User: A tryptophan sits among the helices of this site on a carboxymuconolactone decarboxylase-like domain-containing protein from Bacteroidota. How does this 93-residue minibinder meet it?

Target: MKKERINYQEAPKEIYELMLNIESYLKKCGIDHSLIELIKIRTSQINGCGYCLDMHHKDALKAGEEFKRLYLLPAWEESPVYSEKERIVLNLTEVLTKLSSSSAGVVEEAYQKMSGHYSKTQIAQIVFAICQINSWNRIAITFGNIPGSYEVG

Starting binder: GLEELLEEIKEEYRKFKNEDGFKIVSLSYKDLVLVITFDRDENSVTINTNFGHEMDYYGEDLEEALEKALKDLKKKLESGELDKPNPNKPLPF

Structure prediction before any mutation:
Amino acid sequence: MKKERINYQEAPKEIYELMLNIESYLKKCGIDHSLIELIKIRTSQINGCGYCLDMHHKDALKAGEEFKRLYLLPAWEESPVYSEKERIVLNLTEVLTKLSSSSAGVVEEAYQKMSGHYSKTQIAQIVFAICQINSWNRIAITFGNIPGSYEVG
Amino acid sequence: GLEELLEEIKEEYRKFKNEDGFKIVSLSYKDLVLVITFDRDENSVTINTNFGHEMDYYGEDLEEALEKALKDLKKKLESGELDKPNPNKPLPF
């Protein structure tokens, strides 16, 4: 049975301060919030972060996301329920999350697809969203935060 | 203390007063980190904490939103409401 190793309140608050600033920026920068949630969920699936999966699934549904778009997300390449702009971001999400398995050519191709639909500013914002959830995944996994505890209370 | 925190928030707002868009600042109070967003486009002030609290305030202008935010924040800090994690969202992401 998985047991929590570090409660998030036991980590220095200064670490969360830096991450909270990025979260607040991403909420205000103009990138569609539905897209940010897809990034967070897909990344969490790839990294196996159950705590983050549970949280962002619930957040997306509360915000009006369709259940089908969430359960098909692991097979997004074969699924017709995502827009072209969403697919391009999901591809970048795969590439950057599995970075050690991504050649320079694969990264270049992912970037060129992005550049056809997003400005350089928007690409940077999306990259930071991908980096941010990857960091949260690693934190939650290492701390052993228990999936499903998000709504305890 | 608390009055120093409230004055520091006002000071950060004054630095933003004549600017467009939004500004994010972070301040500490005891064990809390308060990440405060001033948004002129929405006339809103948002306060997020490291304990998962999120409080949104709106006004006819940003100054009104700030007044609401300062009043409610003071009340919540004095009551101890923010001393415990948000039971519905203890992490802020």

Reply: The binder's tail lays P92 and F93 against that tryptophan, target W136, while its sheet covers the target's helical stretch from K13 to K28. Every structure and binding outcome here is a computer prediction, not a measurement. Each mutant is made from the best binder so far, the current lead.

User: Assume I24F/P87Y is introduced. Is binding predicted to drop?

Reply: Yes, it is predicted to drop sharply. Binder I24, on the first strand, rests against target S24 and Y25, while loop residue P87 has no stable contact. The mutant cannot be placed reliably, so crowding by phenylalanine is only a guess. The starting binder remains the current lead.

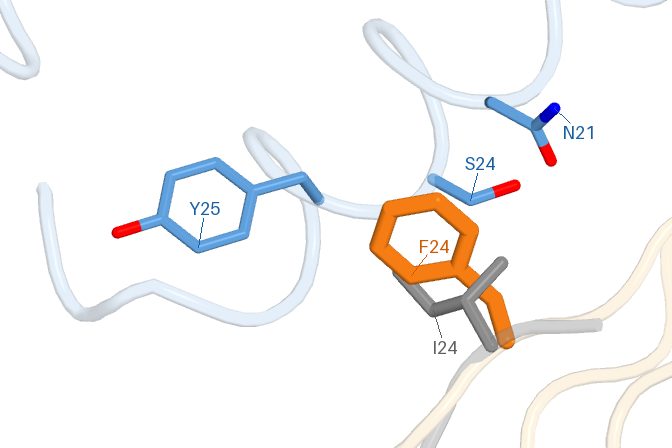
I24F beside target N21, S24 and Y25, with the old side chain gray, the new one orange and target residues blue. Dashes in these pictures mark polar contacts in a single prediction; a bond that most other predictions lack is treated as absent in the text.

User: In the model, does F22Y/E42R/N50D tighten or loosen the complex?

Reply: It loosens the modelled complex greatly, leaving no dependable arrangement. Binder F22, on the first strand, lies against target Y25 and K28. In the binder's loops, E42 forms a salt bridge with that lysine and N50 only grazes the target. Arginine might repel the lysine, but its effect isn't isolated.

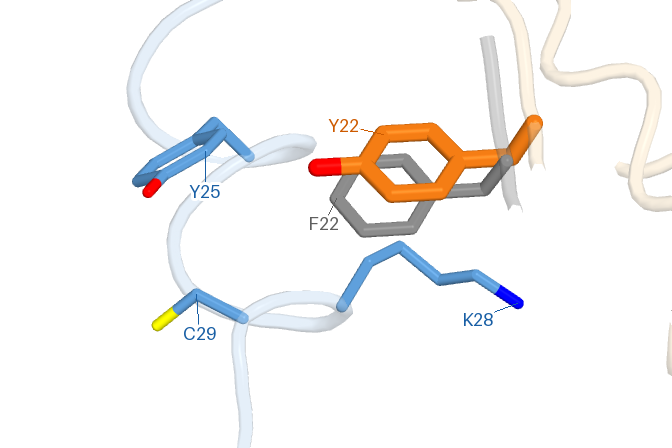
F22Y with target Y25, K28 and C29.

User: Would K30R be expected to raise or lower binding?

Reply: Neither; predicted binding is about unchanged, and the mutation is not kept. This binder loop position hydrogen-bonds to target K13 through the backbone, which either side chain allows.

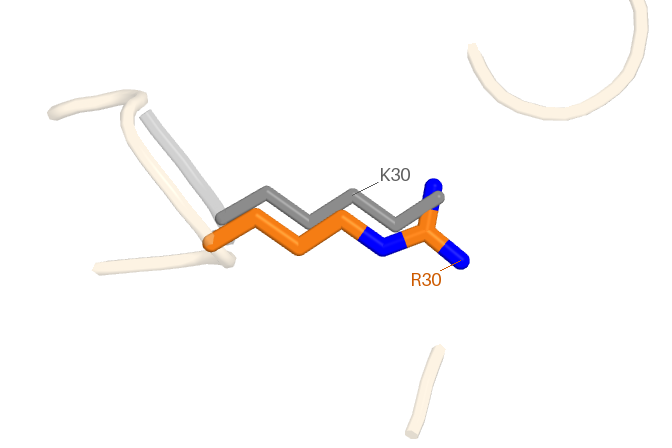
K30R, with no target residue near enough to draw.

User: Rate S28H/N88K/L91M as positive, negative or null for affinity.

Reply: Positive, by prediction, and it becomes the current lead. On the first strand, S28 only brushes target K13, whereas H28 hydrogen-bonds to target E17. In the tail, K88 turns a glancing contact into a backbone-to-backbone hydrogen bond with target E151. Binder M91 keeps leucine's contacts with target Y8 and Y51, adds a backbone hydrogen bond to Y51, and reaches target W136 and N145. Flexible methionine may suit this aromatic pocket, though no single mutation can take the credit.

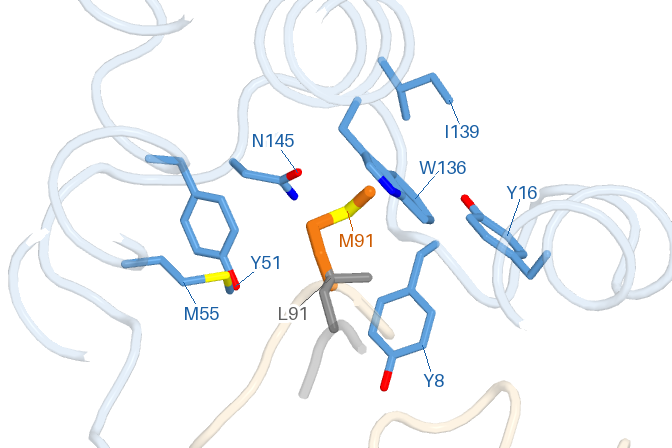
L91M among target Y8, Y16, Y51, M55, W136, I139 and N145.

User: Suppose G52A is added. Does predicted binding fall?

Reply: No, it is predicted to rise, and A52 joins the current lead. Glycine and alanine at this fourth-strand position both just skim target Y8, so the contacts don't explain the gain. Alanine may steady the strand by restricting its backbone.

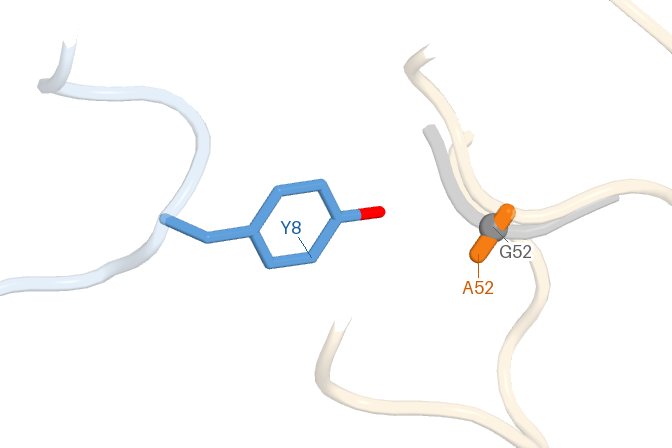
G52A near target Y8.

User: Does F22Y/P90Y make the modelled complex tighter or looser?

Reply: Looser, in the model. Binder F22 now touches target Y25, K28 and C29, but Y22 retains only K28. In the tail, Y90 keeps proline's contacts with target Y51 and S149 and adds a backbone hydrogen bond to Y51, while binder K89 and M91 gain packing. Lost contact at position 22, or lost proline rigidity, may outweigh those additions.

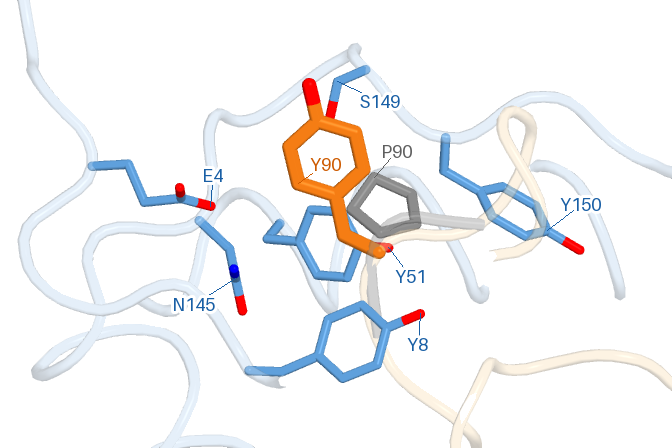
P90Y with target residues including Y51, S149 and Y150.

User: Relative to the current lead, should T46D/H53W raise or lower binding?

Reply: It is expected to raise it, and both mutations are carried forward. On the third strand, T46 has no stable contact, but D46 forms salt bridges with target K27 and K28. Binder S44 gains a hydrogen bond to target K28, and binder D56 replaces E54 as a partner of target K27. Fourth-strand position 53 makes no lasting contact either way, so charge pairing is the likelier explanation, though it isn't tested alone.

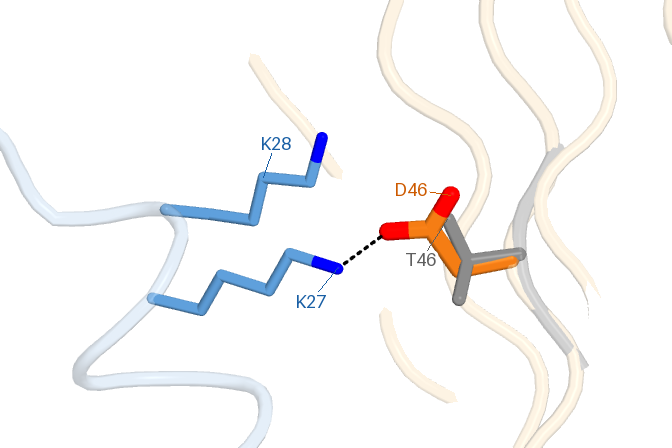
T46D with target K27 and K28.

User: Is D39S/F51Y positive, negative or null for affinity?

Reply: Strongly negative in the prediction, with no trustworthy placement. Binder D39, on the second strand, pairs with target K28, and loop residue F51 has a backbone hydrogen bond to target Y8. Serine removes a charge and tyrosine adds a hydroxyl that needs room; either could be responsible.

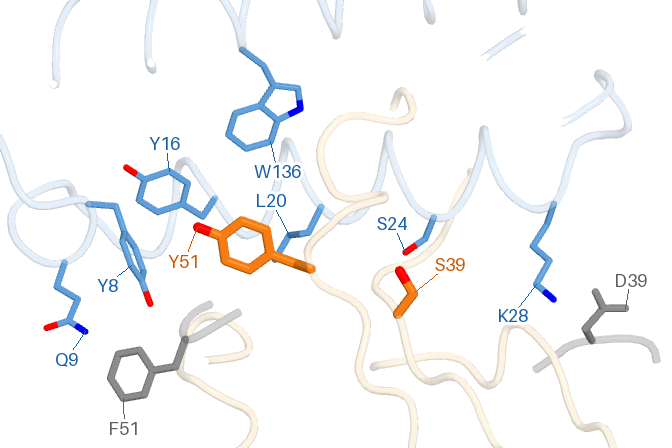
F51Y and D39S laid onto the earlier design's pose, with target residues including Y8, K28 and W136.

User: With F22Y/D31F/N86M, is binding predicted to drop?

Reply: Yes, a large drop is predicted. Binder Y22 holds target Y25 and K28 but loses C29, and binder S44 loses its hydrogen bond to target K28, though M91 gains a backbone bond to target Y51. Loop positions 31 and 86 hardly meet the target before or after, so their new hydrophobic side chains probably find little to bury against.

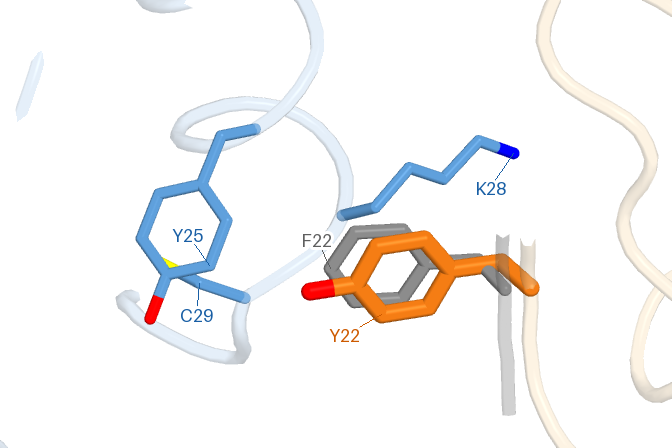
F22Y beside target Y25, K28 and C29.

User: Does the computed complex tighten or loosen with F22K/D56P?

Reply: The computed complex loosens greatly. Binder K22 keeps only target K28, giving up Y25 and C29, and P56 loses aspartate's salt bridge to target K27. Binder D46 also parts from that lysine, and F51 from target Y8. Positive charge near lysines and a proline within the fourth strand are both plausible causes.

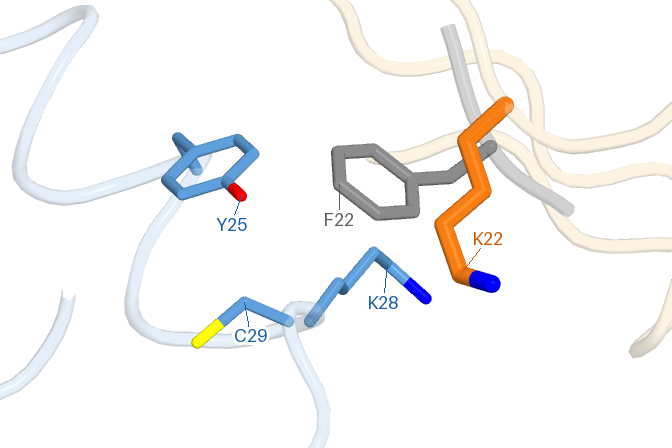
F22K with target Y25, K28 and C29.

User: Would you expect R14E/L66F to raise or lower binding?

Reply: Neither; expected binding stays about level, and the current lead stands. These positions lie in the binder's first and second helices, without a consistent target contact before or after.

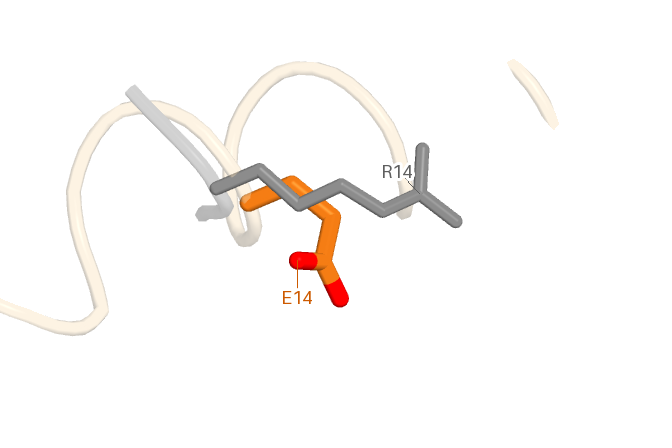
R14E, with no target residue within drawing range.

User: How does K30G/R40A/D41E rate for affinity: positive, negative or null?

Reply: Null, as predicted, so it is set aside. Binder K30 only grazes target K13 in the current lead, and G30 makes a backbone hydrogen bond there with no evident benefit. Loop positions 40 and 41 have no regular target partner in either form.

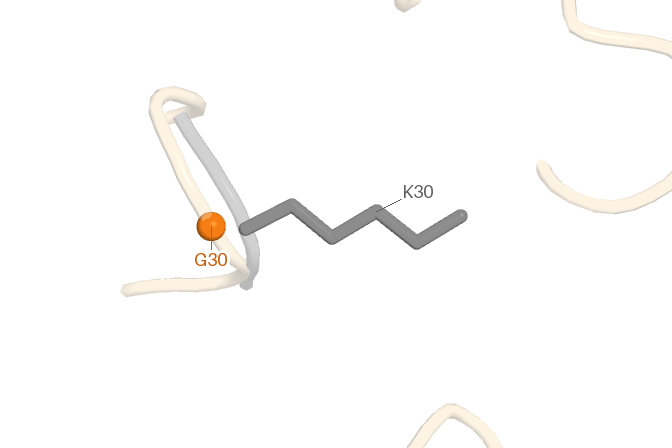
K30G, with no target residue close enough to show.

User: Assume T37A is made. Is a drop in binding predicted?

Reply: No, it is predicted to stay about level, and the current lead keeps threonine. Binder T37, on the second strand, leans on target K28, which alanine scarcely reaches, while binder M91 gains a backbone hydrogen bond to target Y51. The threonine contact appears dispensable.

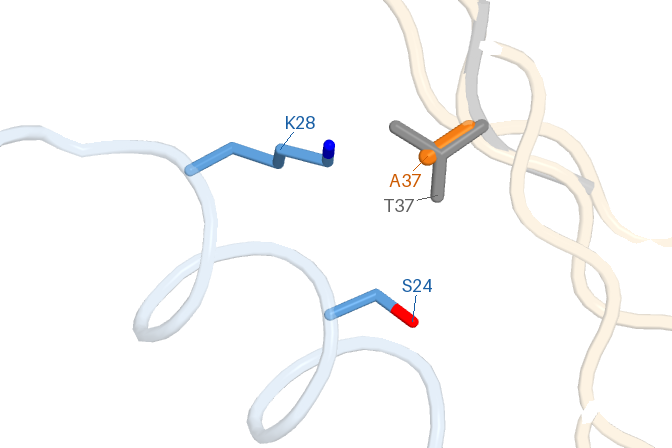
T37A near target S24 and K28.

User: In the model, does V35S tighten or loosen the complex?

Reply: It loosens the modelled complex greatly. Binder V35, on the second strand, sits against target L20 and N21. Serine instead hydrogen-bonds to target N21 and S24, and binder I24 picks up contact with N21. As this mutation stands alone, it suggests that nonpolar cover over target L20 matters more than hydrogen bonds that water could also supply. Valine also favors a strand more than serine does.

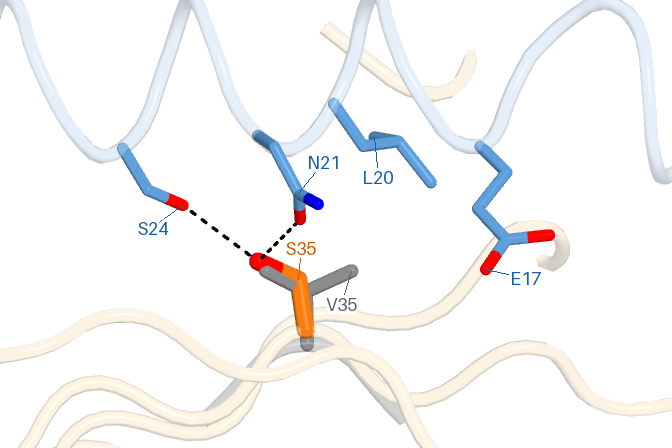
V35S with target E17, L20, N21 and S24.

User: Is L66F alone expected to raise or lower binding?

Reply: Neither; computed binding is much the same, so it isn't adopted. Neither leucine nor phenylalanine at this spot in the binder's second helix engages the target steadily.

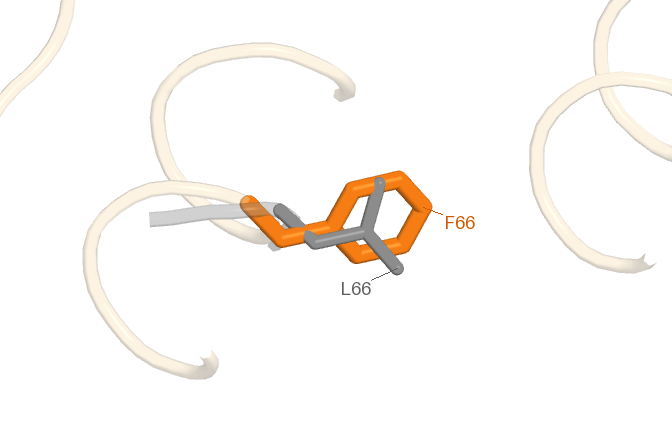
L66F, with no target residue near enough to appear.

User: Rate F22D/I24N/P85W for affinity: positive, negative or null?

Reply: Strongly negative, by prediction, and no reliable complex emerges. Binder F22 and I24 flank target Y25, while P85 in the tail touches target Q9. Making the first-strand pair polar probably spoils a hydrophobic patch, although the bulky tryptophan could contribute too.

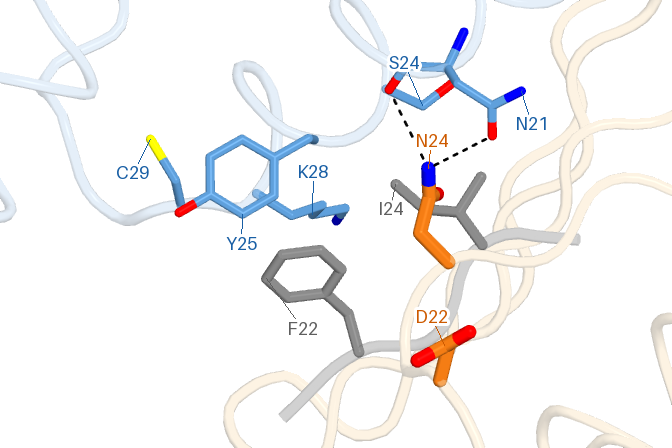
I24N and F22D with target N21, S24, Y25, K28 and C29.

User: If D31W/D39F is introduced, is binding predicted to fall?

Reply: Yes, it is predicted to fall steeply. Binder F39 still touches target K28 but cannot form aspartate's salt bridge, and binder S44 loses its hydrogen bond to the same lysine. Loop residue W31, like D31, merely skims target K13. Lost charge pairing is a reasonable inference, with position 31 not ruled out.

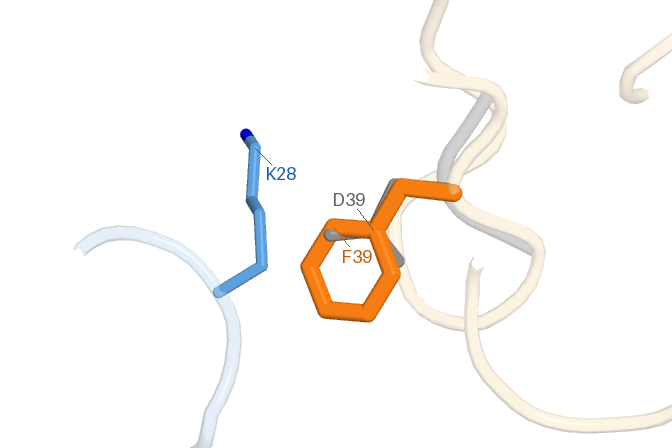
D39F beside target K28.

User: Does P85H/K88D/P90D tighten or loosen the modelled complex?

Reply: It loosens it greatly in the model. Binder H85 trades proline's contact with target Q9 for Y8 and Y150, and binder D88 loses the backbone pairing with target E151. Binder D90 stays on target Y51 and forms a salt bridge with target K58, but lies near the like charge of target D54. Binder M91 gains target M55 and loses N145. The new contacts apparently fail to offset a rearranged tail and possible repulsion.

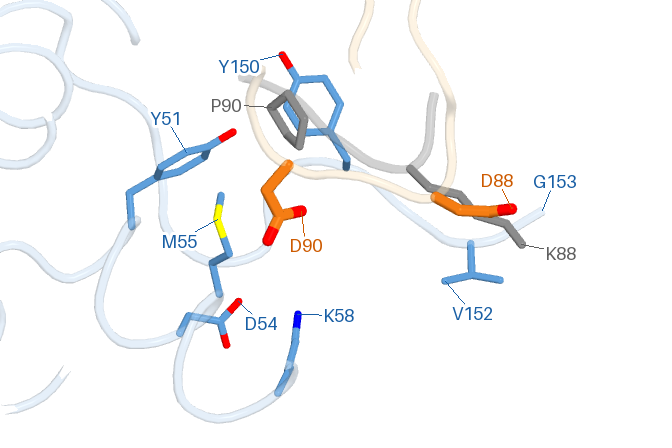
P90D and K88D with target residues including Y51, D54, K58 and Y150.

User: Which design comes out best overall?

Reply: The one carrying S28H/T46D/G52A/H53W/N88K/L91M. It is predicted to bind far better than the starting binder, with a confidently modelled interface.

Its sequence: GLEELLEEIKEEYRKFKNEDGFKIVSLHYKDLVLVITFDRDENSVDINTNFAWEMDYYGEDLEEALEKALKDLKKKLESGELDKPNPKKPMPF

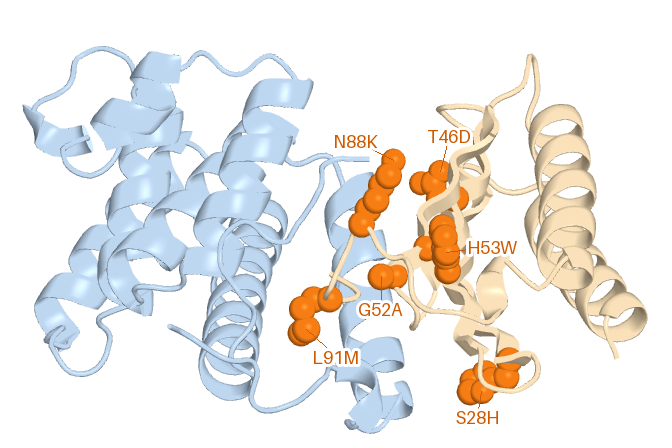
The whole final complex, with the target pale blue, the binder pale orange and side chains that differ from the start as orange spheres.

User: What does this target want from a binder?

Reply: The predictions favor a nonpolar patch on the sheet, with binder F22 and I24 against target Y25 and binder V35 over target L20. The evidence is cleanest for V35, since the other two change only alongside further mutations. Beside that patch, polar S26 and H28 hydrogen-bond to target E17.

They also favor acidic side chains at binder positions 39, 42, 46 and 56, facing target K27 and K28. In the tail, hydrophobic P90, M91, P92 and F93 settle among target Y8, Y51 and W136, while the backbone of binder K88 pairs with target E151. Alanine is preferred to glycine at binder position 52, despite little contact.

The changes tried at binder positions 14, 30, 37, 40, 41 and 66 make little predicted difference. The predictions argue against serine at 35 and, less directly, against polar replacements at 22 and 24, removing the acids that face the lysines, and adding acids to the tail. An extra hydrogen bond or salt bridge does not by itself promise better predicted binding.